Student: The target is the N-terminal domain-containing protein of the thiol:disulfide interchange protein DsbD type from Guyparkeria sp. SB14A.

Target sequence: MAEAAETTGGPGETRDHVAVEARAVEGGAAIIVRLAIDEGFHINANPASEDFLVPTRVTALDGEIGPIDYPEGRPFRAEFARSAIDVYEGVIELRVPVTGGMPTRLLLDLQACDDEVCLAPDEVEVAVDQGGE

Starting nanobody, numbered sequentially: EVQLVESGGGLVQPGGSLRLSCVGSGRIHVFLAMGWYRQAPGQEPEFLARIIVTGKTTYADSVKGRFTISRDLAKSTVYLQMDYLKPEDTAVYYCNAILGLLLPEAWGQGTQVTVSS

Here is the predicted structure of the unmutated complex.
Amino acid sequence: MAEAAETTGGPGETRDHVAVEARAVEGGAAIIVRLAIDEGFHINANPASEDFLVPTRVTALDGEIGPIDYPEGRPFRAEFARSAIDVYEGVIELRVPVTGGMPTRLLLDLQACDDEVCLAPDEVEVAVDQGGE
Amino acid sequence: EVQLVESGGGLVQPGGSLRLSCVGSGRIHVFLAMGWYRQAPGQEPEFLARIIVTGKTTYADSVKGRFTISRDLAKSTVYLQMDYLKPEDTAVYYCNAILGLLLPEAWGQGTQVTVSS
């Protein structure tokens, strides 16, 4: 539901525009993190294209995970940059290798932007669903 | 539109301190970065310090340890505390903000800092 109070306020917070799910797969060898990004918004790829952009990043709050092969972003032309910045939009999935104990919770660093503004970065904690492997 | 206004410049003796302020107008809700630059006559602008929305700060080597950037989000204000000032710090100091991907960077009009005996 679009809020009628959008005359002078911002479009909300980053977490309002990115739905995050995490589930164990491959018999517990990995976790799939699914990000569904609202239409009209994007988040920064990893690595981020500028030092002041917050990249999409997953860390484990418990357990141990290995390096993540972040998907290639799509180019987005920013006013402040000579070249396009890489972003994610729509639905993306990240494969998180498990290298020790299975995490029960992950922490995602995210920053959503629309065409005009970037929202405050957010740290979104997500539970790992282990029952639907 | 966002407008930035610097204040706090002036004449100070070597070894002294100044605190610059940069007040944003036009309802700043979120920014990617705010920072400070300076320009002395006949020189290119020099980056000094940046604070991003997470609070992370970055400093140019030339001012690290002497200058501190900070912010007050409730007042839409960014500060530059300058300590142990030297004559080579004499310049016009500019505040800068990056608010969004398709928005041009905002710049203030500048405030003069003069370090002289």

Tutor: Every structure and outcome here is a computed prediction, and none has been measured.

Student: What does L101→P in the binder's CDR3 do?

Tutor: Predicted binding is stronger, and this mutant becomes the incumbent. The starting nanobody has no reliable placement on the target. With proline it settles, and P101 lies against target H42, F76, F80, C113, D115, E116 and C118, with a backbone hydrogen bond to E79. Proline's compact ring may both fit this patch and restrain the loop.

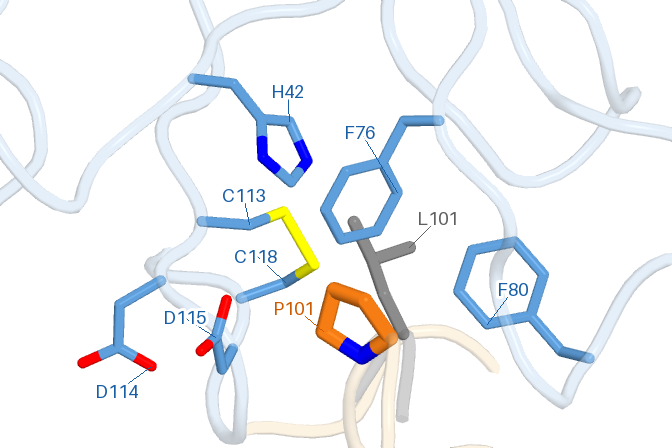
L101→P near target H42, F76, F80 and C118, with the old side chain gray, the new one orange and target residues blue. Only one of the repeated predictions is pictured each time, with dashes for its possible hydrogen bonds; only those that persist from model to model count as bonds in the text.

Student: How about L32→M in CDR1?

Tutor: That weakens predicted binding. Binder L32 rests among target F52, L53, F80 and C118, and with methionine the complex becomes uncertain. Both side chains are hydrophobic, so this cluster may prefer leucine's branched shape to a longer, more flexible chain.

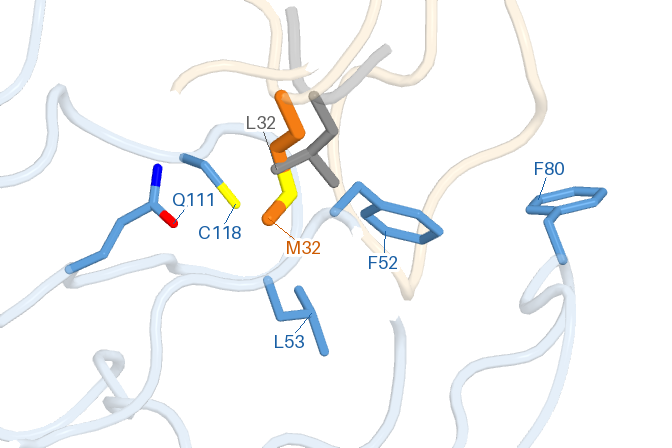
L32→M with target F52, L53, F80 and C118.

Student: What happens with P101→F?

Tutor: Predicted binding is much weaker. Proline's contacts, from target H42 through C118, give way to no dependable arrangement. An aromatic ring might seem a natural partner for target F76 and F80, but it may be too bulky, and the backbone loses proline's restraint.

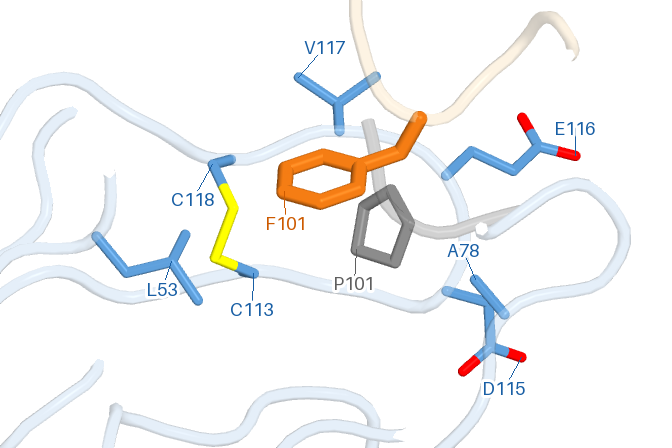
P101→F with target L53, A78, C113 and C118.

Student: And P101→Y?

Tutor: It is weaker in the prediction, though by less than phenylalanine. Again the nanobody has no convincing position, so contacts cannot explain the difference between the two rings. Leucine, phenylalanine and tyrosine all trail proline, which suggests that hydrophobic bulk alone is insufficient here.

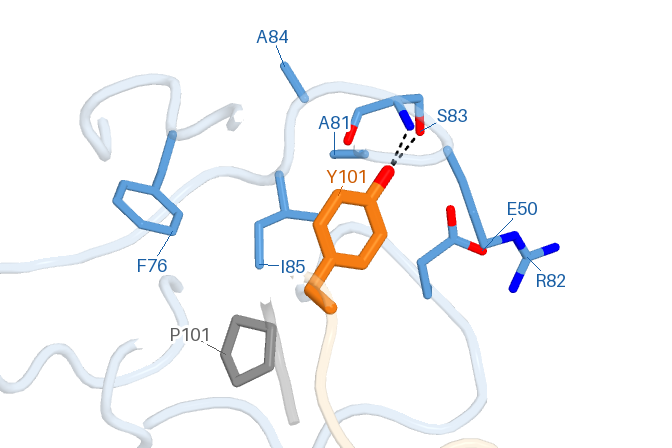
P101→Y with target F76, A81, R82 and I85.

Student: What about L99→S + L102→G, both in CDR3?

Tutor: The pair makes predicted binding much stronger and gives a new incumbent. Binder position 99 only grazes target E116, V117 and C118, before and after. Binder L102 lay against target F76 and D115, with a backbone hydrogen bond to D115, whereas G102 bonds to the backbone of target R82.

The interface shifts as well. Binder H29 gains target L119, P101 gains V117 and L103 gains A81, while L32 and I98 leave target F80 and P101 loses its bond to E79. Glycine may let the loop turn more freely, but neither substitution is tested alone.

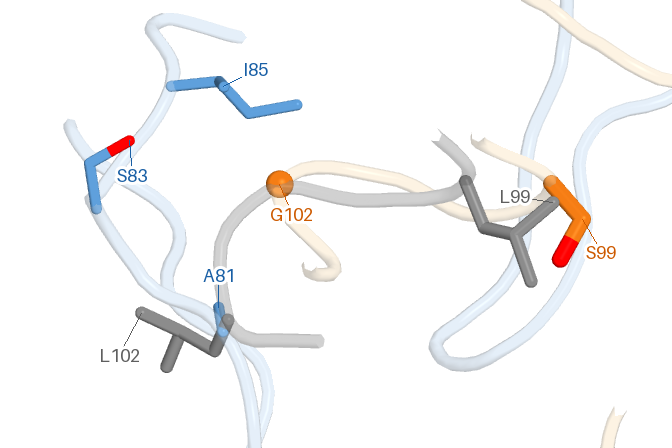
L99→S + L102→G, with the old binder laid onto the new pose, near target A81, S83 and I85.

Student: How does L103→Y in CDR3 fare?

Tutor: Predicted binding weakens sharply. Binder L103 touches target A81, while tyrosine reaches target F52, L53 and I85. Meanwhile binder P101 loses target H42, and G102 loses its bond to R82. The ring finds hydrophobic partners, apparently at its neighbours' expense.

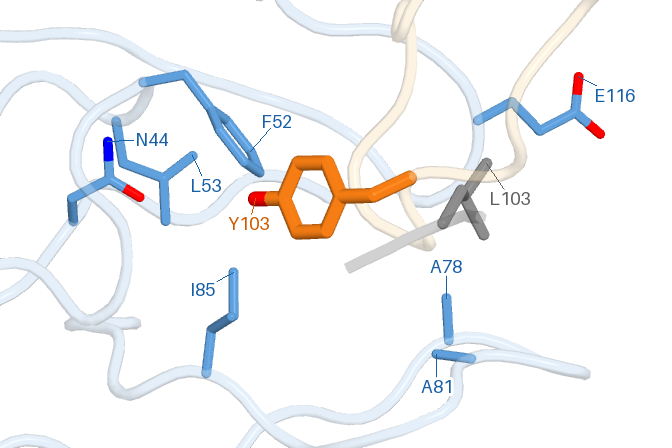
L103→Y with target F52, L53, A81 and I85.

Student: What comes of R27→N + I28→L + P101→D + G102→T?

Tutor: Far weaker predicted binding, with no trustworthy complex. In CDR1, binder R27 had a salt bridge to target E116, which neutral asparagine cannot make, and I28 only brushed V117. In CDR3, aspartate puts a negative charge where proline sat beside target D115 and E116, and threonine restricts the glycine that bonded to R82. Any of these could contribute.

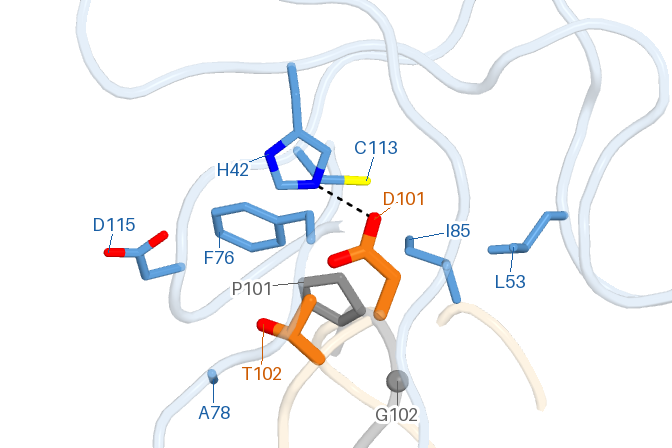
P101→D + G102→T with target H42, F76, C113 and D115.

Student: And L32→T + G102→V?

Tutor: Here too predicted binding is much weaker, and the placement is unresolved. Threonine is shorter and more polar than the leucine touching target F52 and C118. Valine may disfavor the backbone shape that lets binder G102 bond to target R82. The two effects cannot be separated.

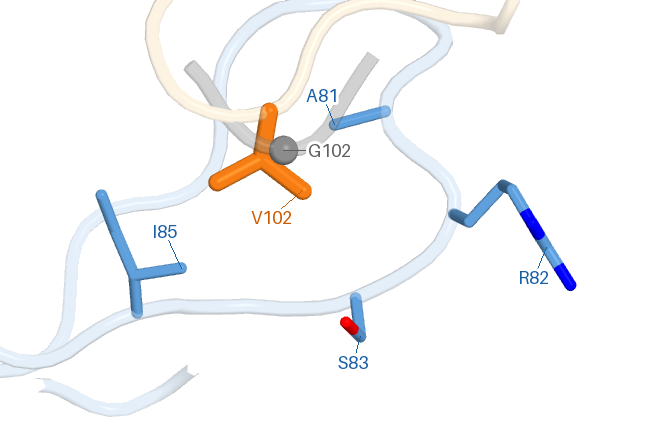
G102→V with target A81, R82, S83 and I85.

Student: What does R27→K + L32→E do?

Tutor: It leaves predicted binding far weaker, without a settled binding mode. Lysine keeps the positive charge that paired binder R27 with target E116, but glutamate brings a charge to leucine's place against target F52 and C118. I suspect the cost of burying that charge, though lysine is not cleared.

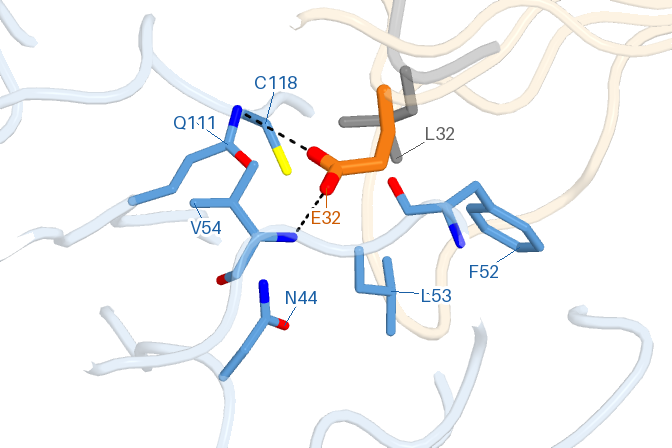
L32→E with target F52, L53, V54 and C118.

Student: What about P104→T in CDR3?

Tutor: Predicted binding gets stronger, so this is now the incumbent. Binder P104 leaned on target R82, whereas threonine makes no lasting contact. Elsewhere, binder L32 gains target L53, P101 gains A78 and L103 gains F52. P101 gives up target H42 and C113, and G102 its bond to R82. The benefit seems indirect, perhaps from letting this version of the loop resettle.

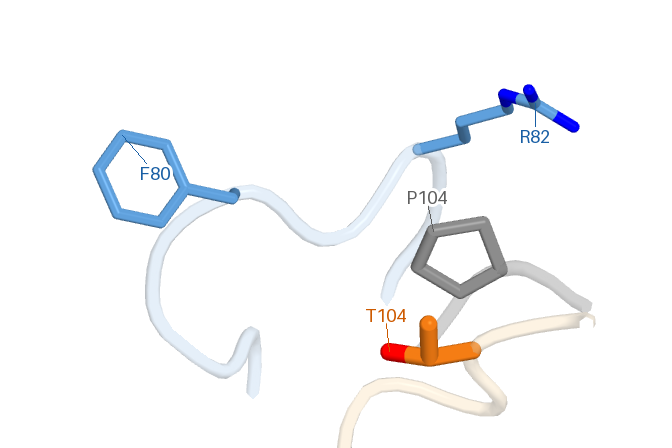
P104→T with target F80 and R82.

Student: How does L103→Y do with T104 beside it?

Tutor: Predicted binding is again much weaker. Binder L103 now touches target E50, F52 and I85. Tyrosine keeps F52 and I85 and trades E50 for L53, while binder L32 loses target L53. The ring may be crowding L32 away from that partner.

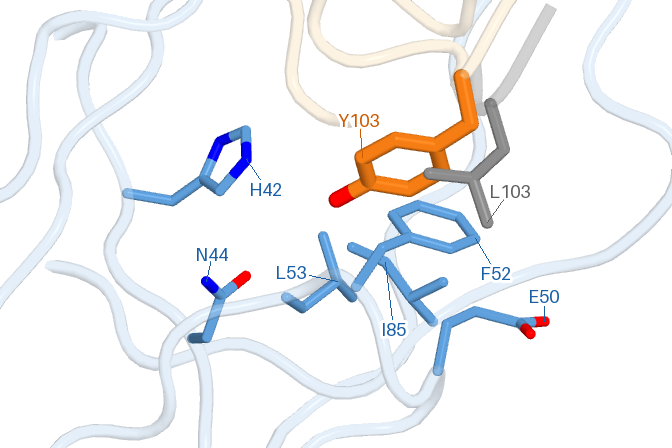
L103→Y with target E50, F52, L53 and I85.

Student: What about K56→I + S99→P + L103→Y + T104→P?

Tutor: Together they strengthen predicted binding, and the mutant takes over as incumbent. Binder positions 56, in CDR2, and 99 have no persistent target contact before or after, and the restored P104 just skims target E79 and F80. Y103 leaves leucine's site at target E50, F52 and I85 to lie against E116 and hydrogen-bond with the backbone of F80.

Binder L32 and I98 regain target F80, and P101 recovers its bond to E79, although L32 loses target L53 and P101 loses A78. P99 may reshape the loop so that tyrosine sits somewhere more suitable than in either single mutant, but no substitution can take sole credit.

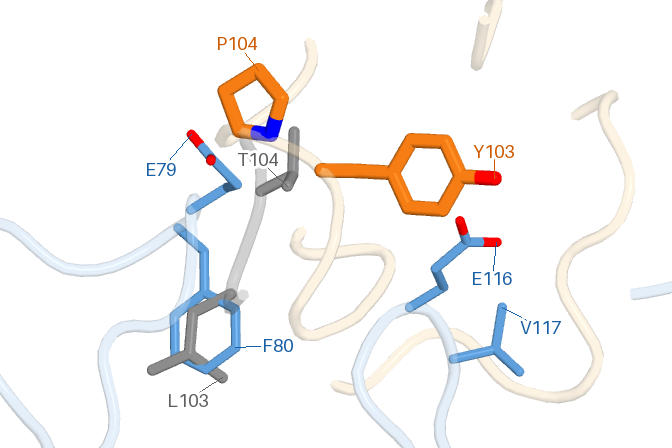
L103→Y + T104→P, with the old binder laid onto the new pose, near target E79, F80, E116 and V117.

Student: What is the effect of L32→Y + I52→L?

Tutor: Predicted binding becomes much weaker, and the nanobody's position is no longer clear. Binder L32 sat among target F52, F80 and C118, and binder I52, in CDR2, also touched target F52. Tyrosine may overfill the first site, while leucine changes the branching at the second. Either could disturb the fit around that phenylalanine.

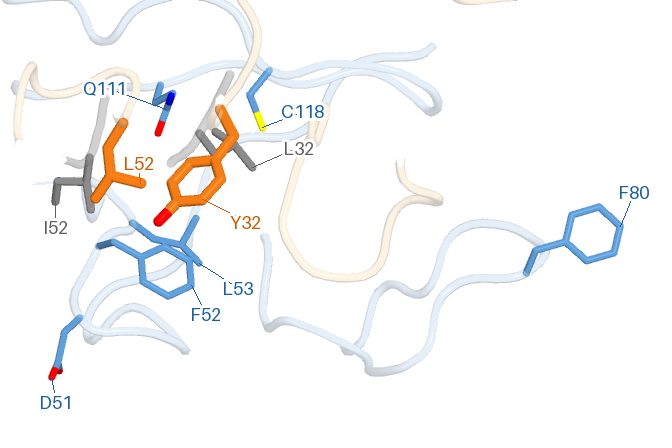
L32→Y + I52→L with target D51, F52, F80 and C118.

Student: And H29→G + T54→L, in CDR1 and CDR2?

Tutor: Predicted binding is about the same, so the incumbent stays. Binder H29 rests against target V117 and L119, while glycine only brushes V117 and C118, and neighbouring V30 gains a backbone hydrogen bond to C118. Binder T54 grazes target V54, whereas leucine makes fuller contact with it and reaches P121. Losses and gains may balance, or each may be small.

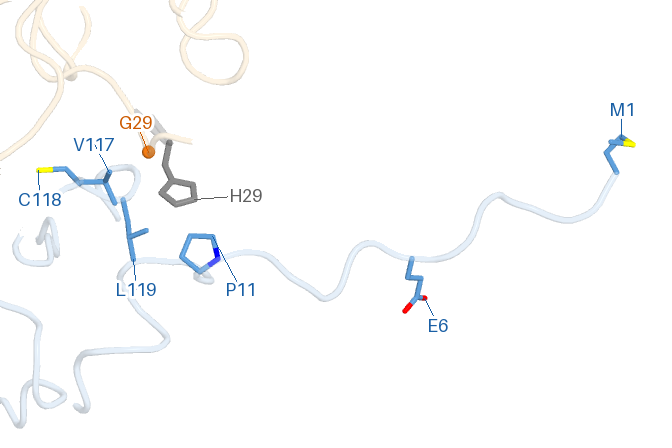
H29→G with target V117, C118 and L119.

Student: What does T54→L do alone?

Tutor: It leaves predicted binding essentially unchanged, and the incumbent stands. Leucine again turns a glancing touch into contact with target V54 and P121, and binder P101 gains target F80. The contacts do not explain why this brings no benefit. Since the result is similar with or without H29→G, the histidine side chain seems dispensable, at least alongside L54.

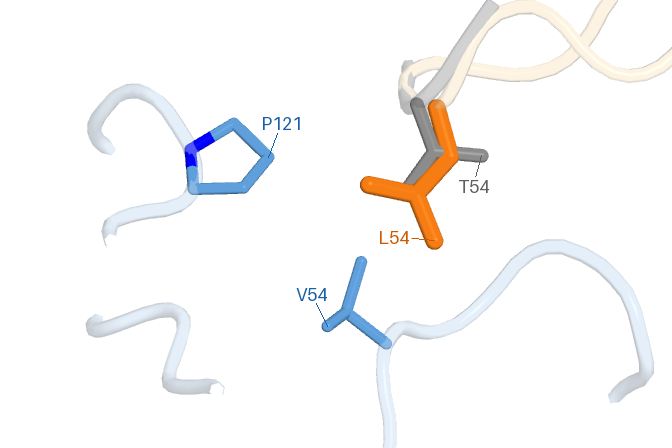
T54→L with target V54 and P121.

Student: Which design is best overall?

Tutor: The incumbent, which differs from the start by K56→I + L99→P + L101→P + L102→G + L103→Y. Its predicted binding is much stronger than the start's, and its interface is modelled with confidence.

Final sequence: EVQLVESGGGLVQPGGSLRLSCVGSGRIHVFLAMGWYRQAPGQEPEFLARIIVTGITTYADSVKGRFTISRDLAKSTVYLQMDYLKPEDTAVYYCNAIPGPGYPEAWGQGTQVTVSS

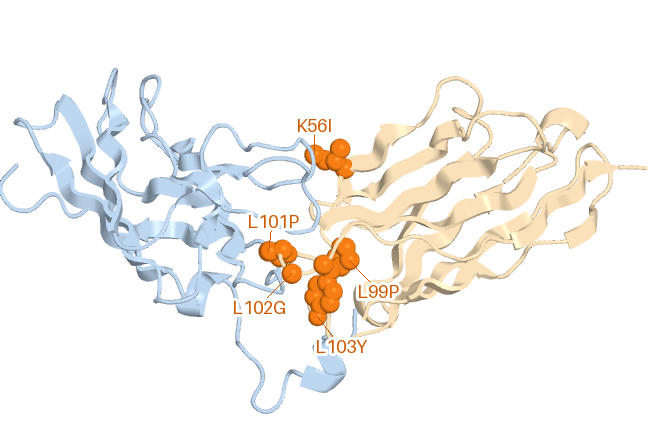
The whole final complex, with the target pale blue, the binder pale orange and side chains that differ from the start shown as orange spheres.

Student: So what does this target want from a binder?

Tutor: The predictions favor hydrophobic side chains of moderate size around target F52 and F80. Binder L32 and I98 touch both, L32 also reaches target C118, and binder I52 adds to the contact with F52. At the margins, binder H29, V30 and V53 cover parts of the target stretch from V117 to P121, and binder R50 forms a salt bridge with target D51.

They also favor a CDR3 that combines a close fit with backbone hydrogen bonds. Proline at 101 nestles against target F76, C113 and E116 through C118, and bonds to E79. Glycine at 102 bonds to target D115 and E116, and Y103 to F80.

They argue against aromatic rings at 101 and methionine at 32. Polar, charged or aromatic residues at 32, aspartate at 101 and branched replacements for G102 are also suspect, though seen only in combinations. Tyrosine at 103 is favored only with its accompanying substitutions, and extra hydrophobic contact at binder position 54 brings no predicted gain.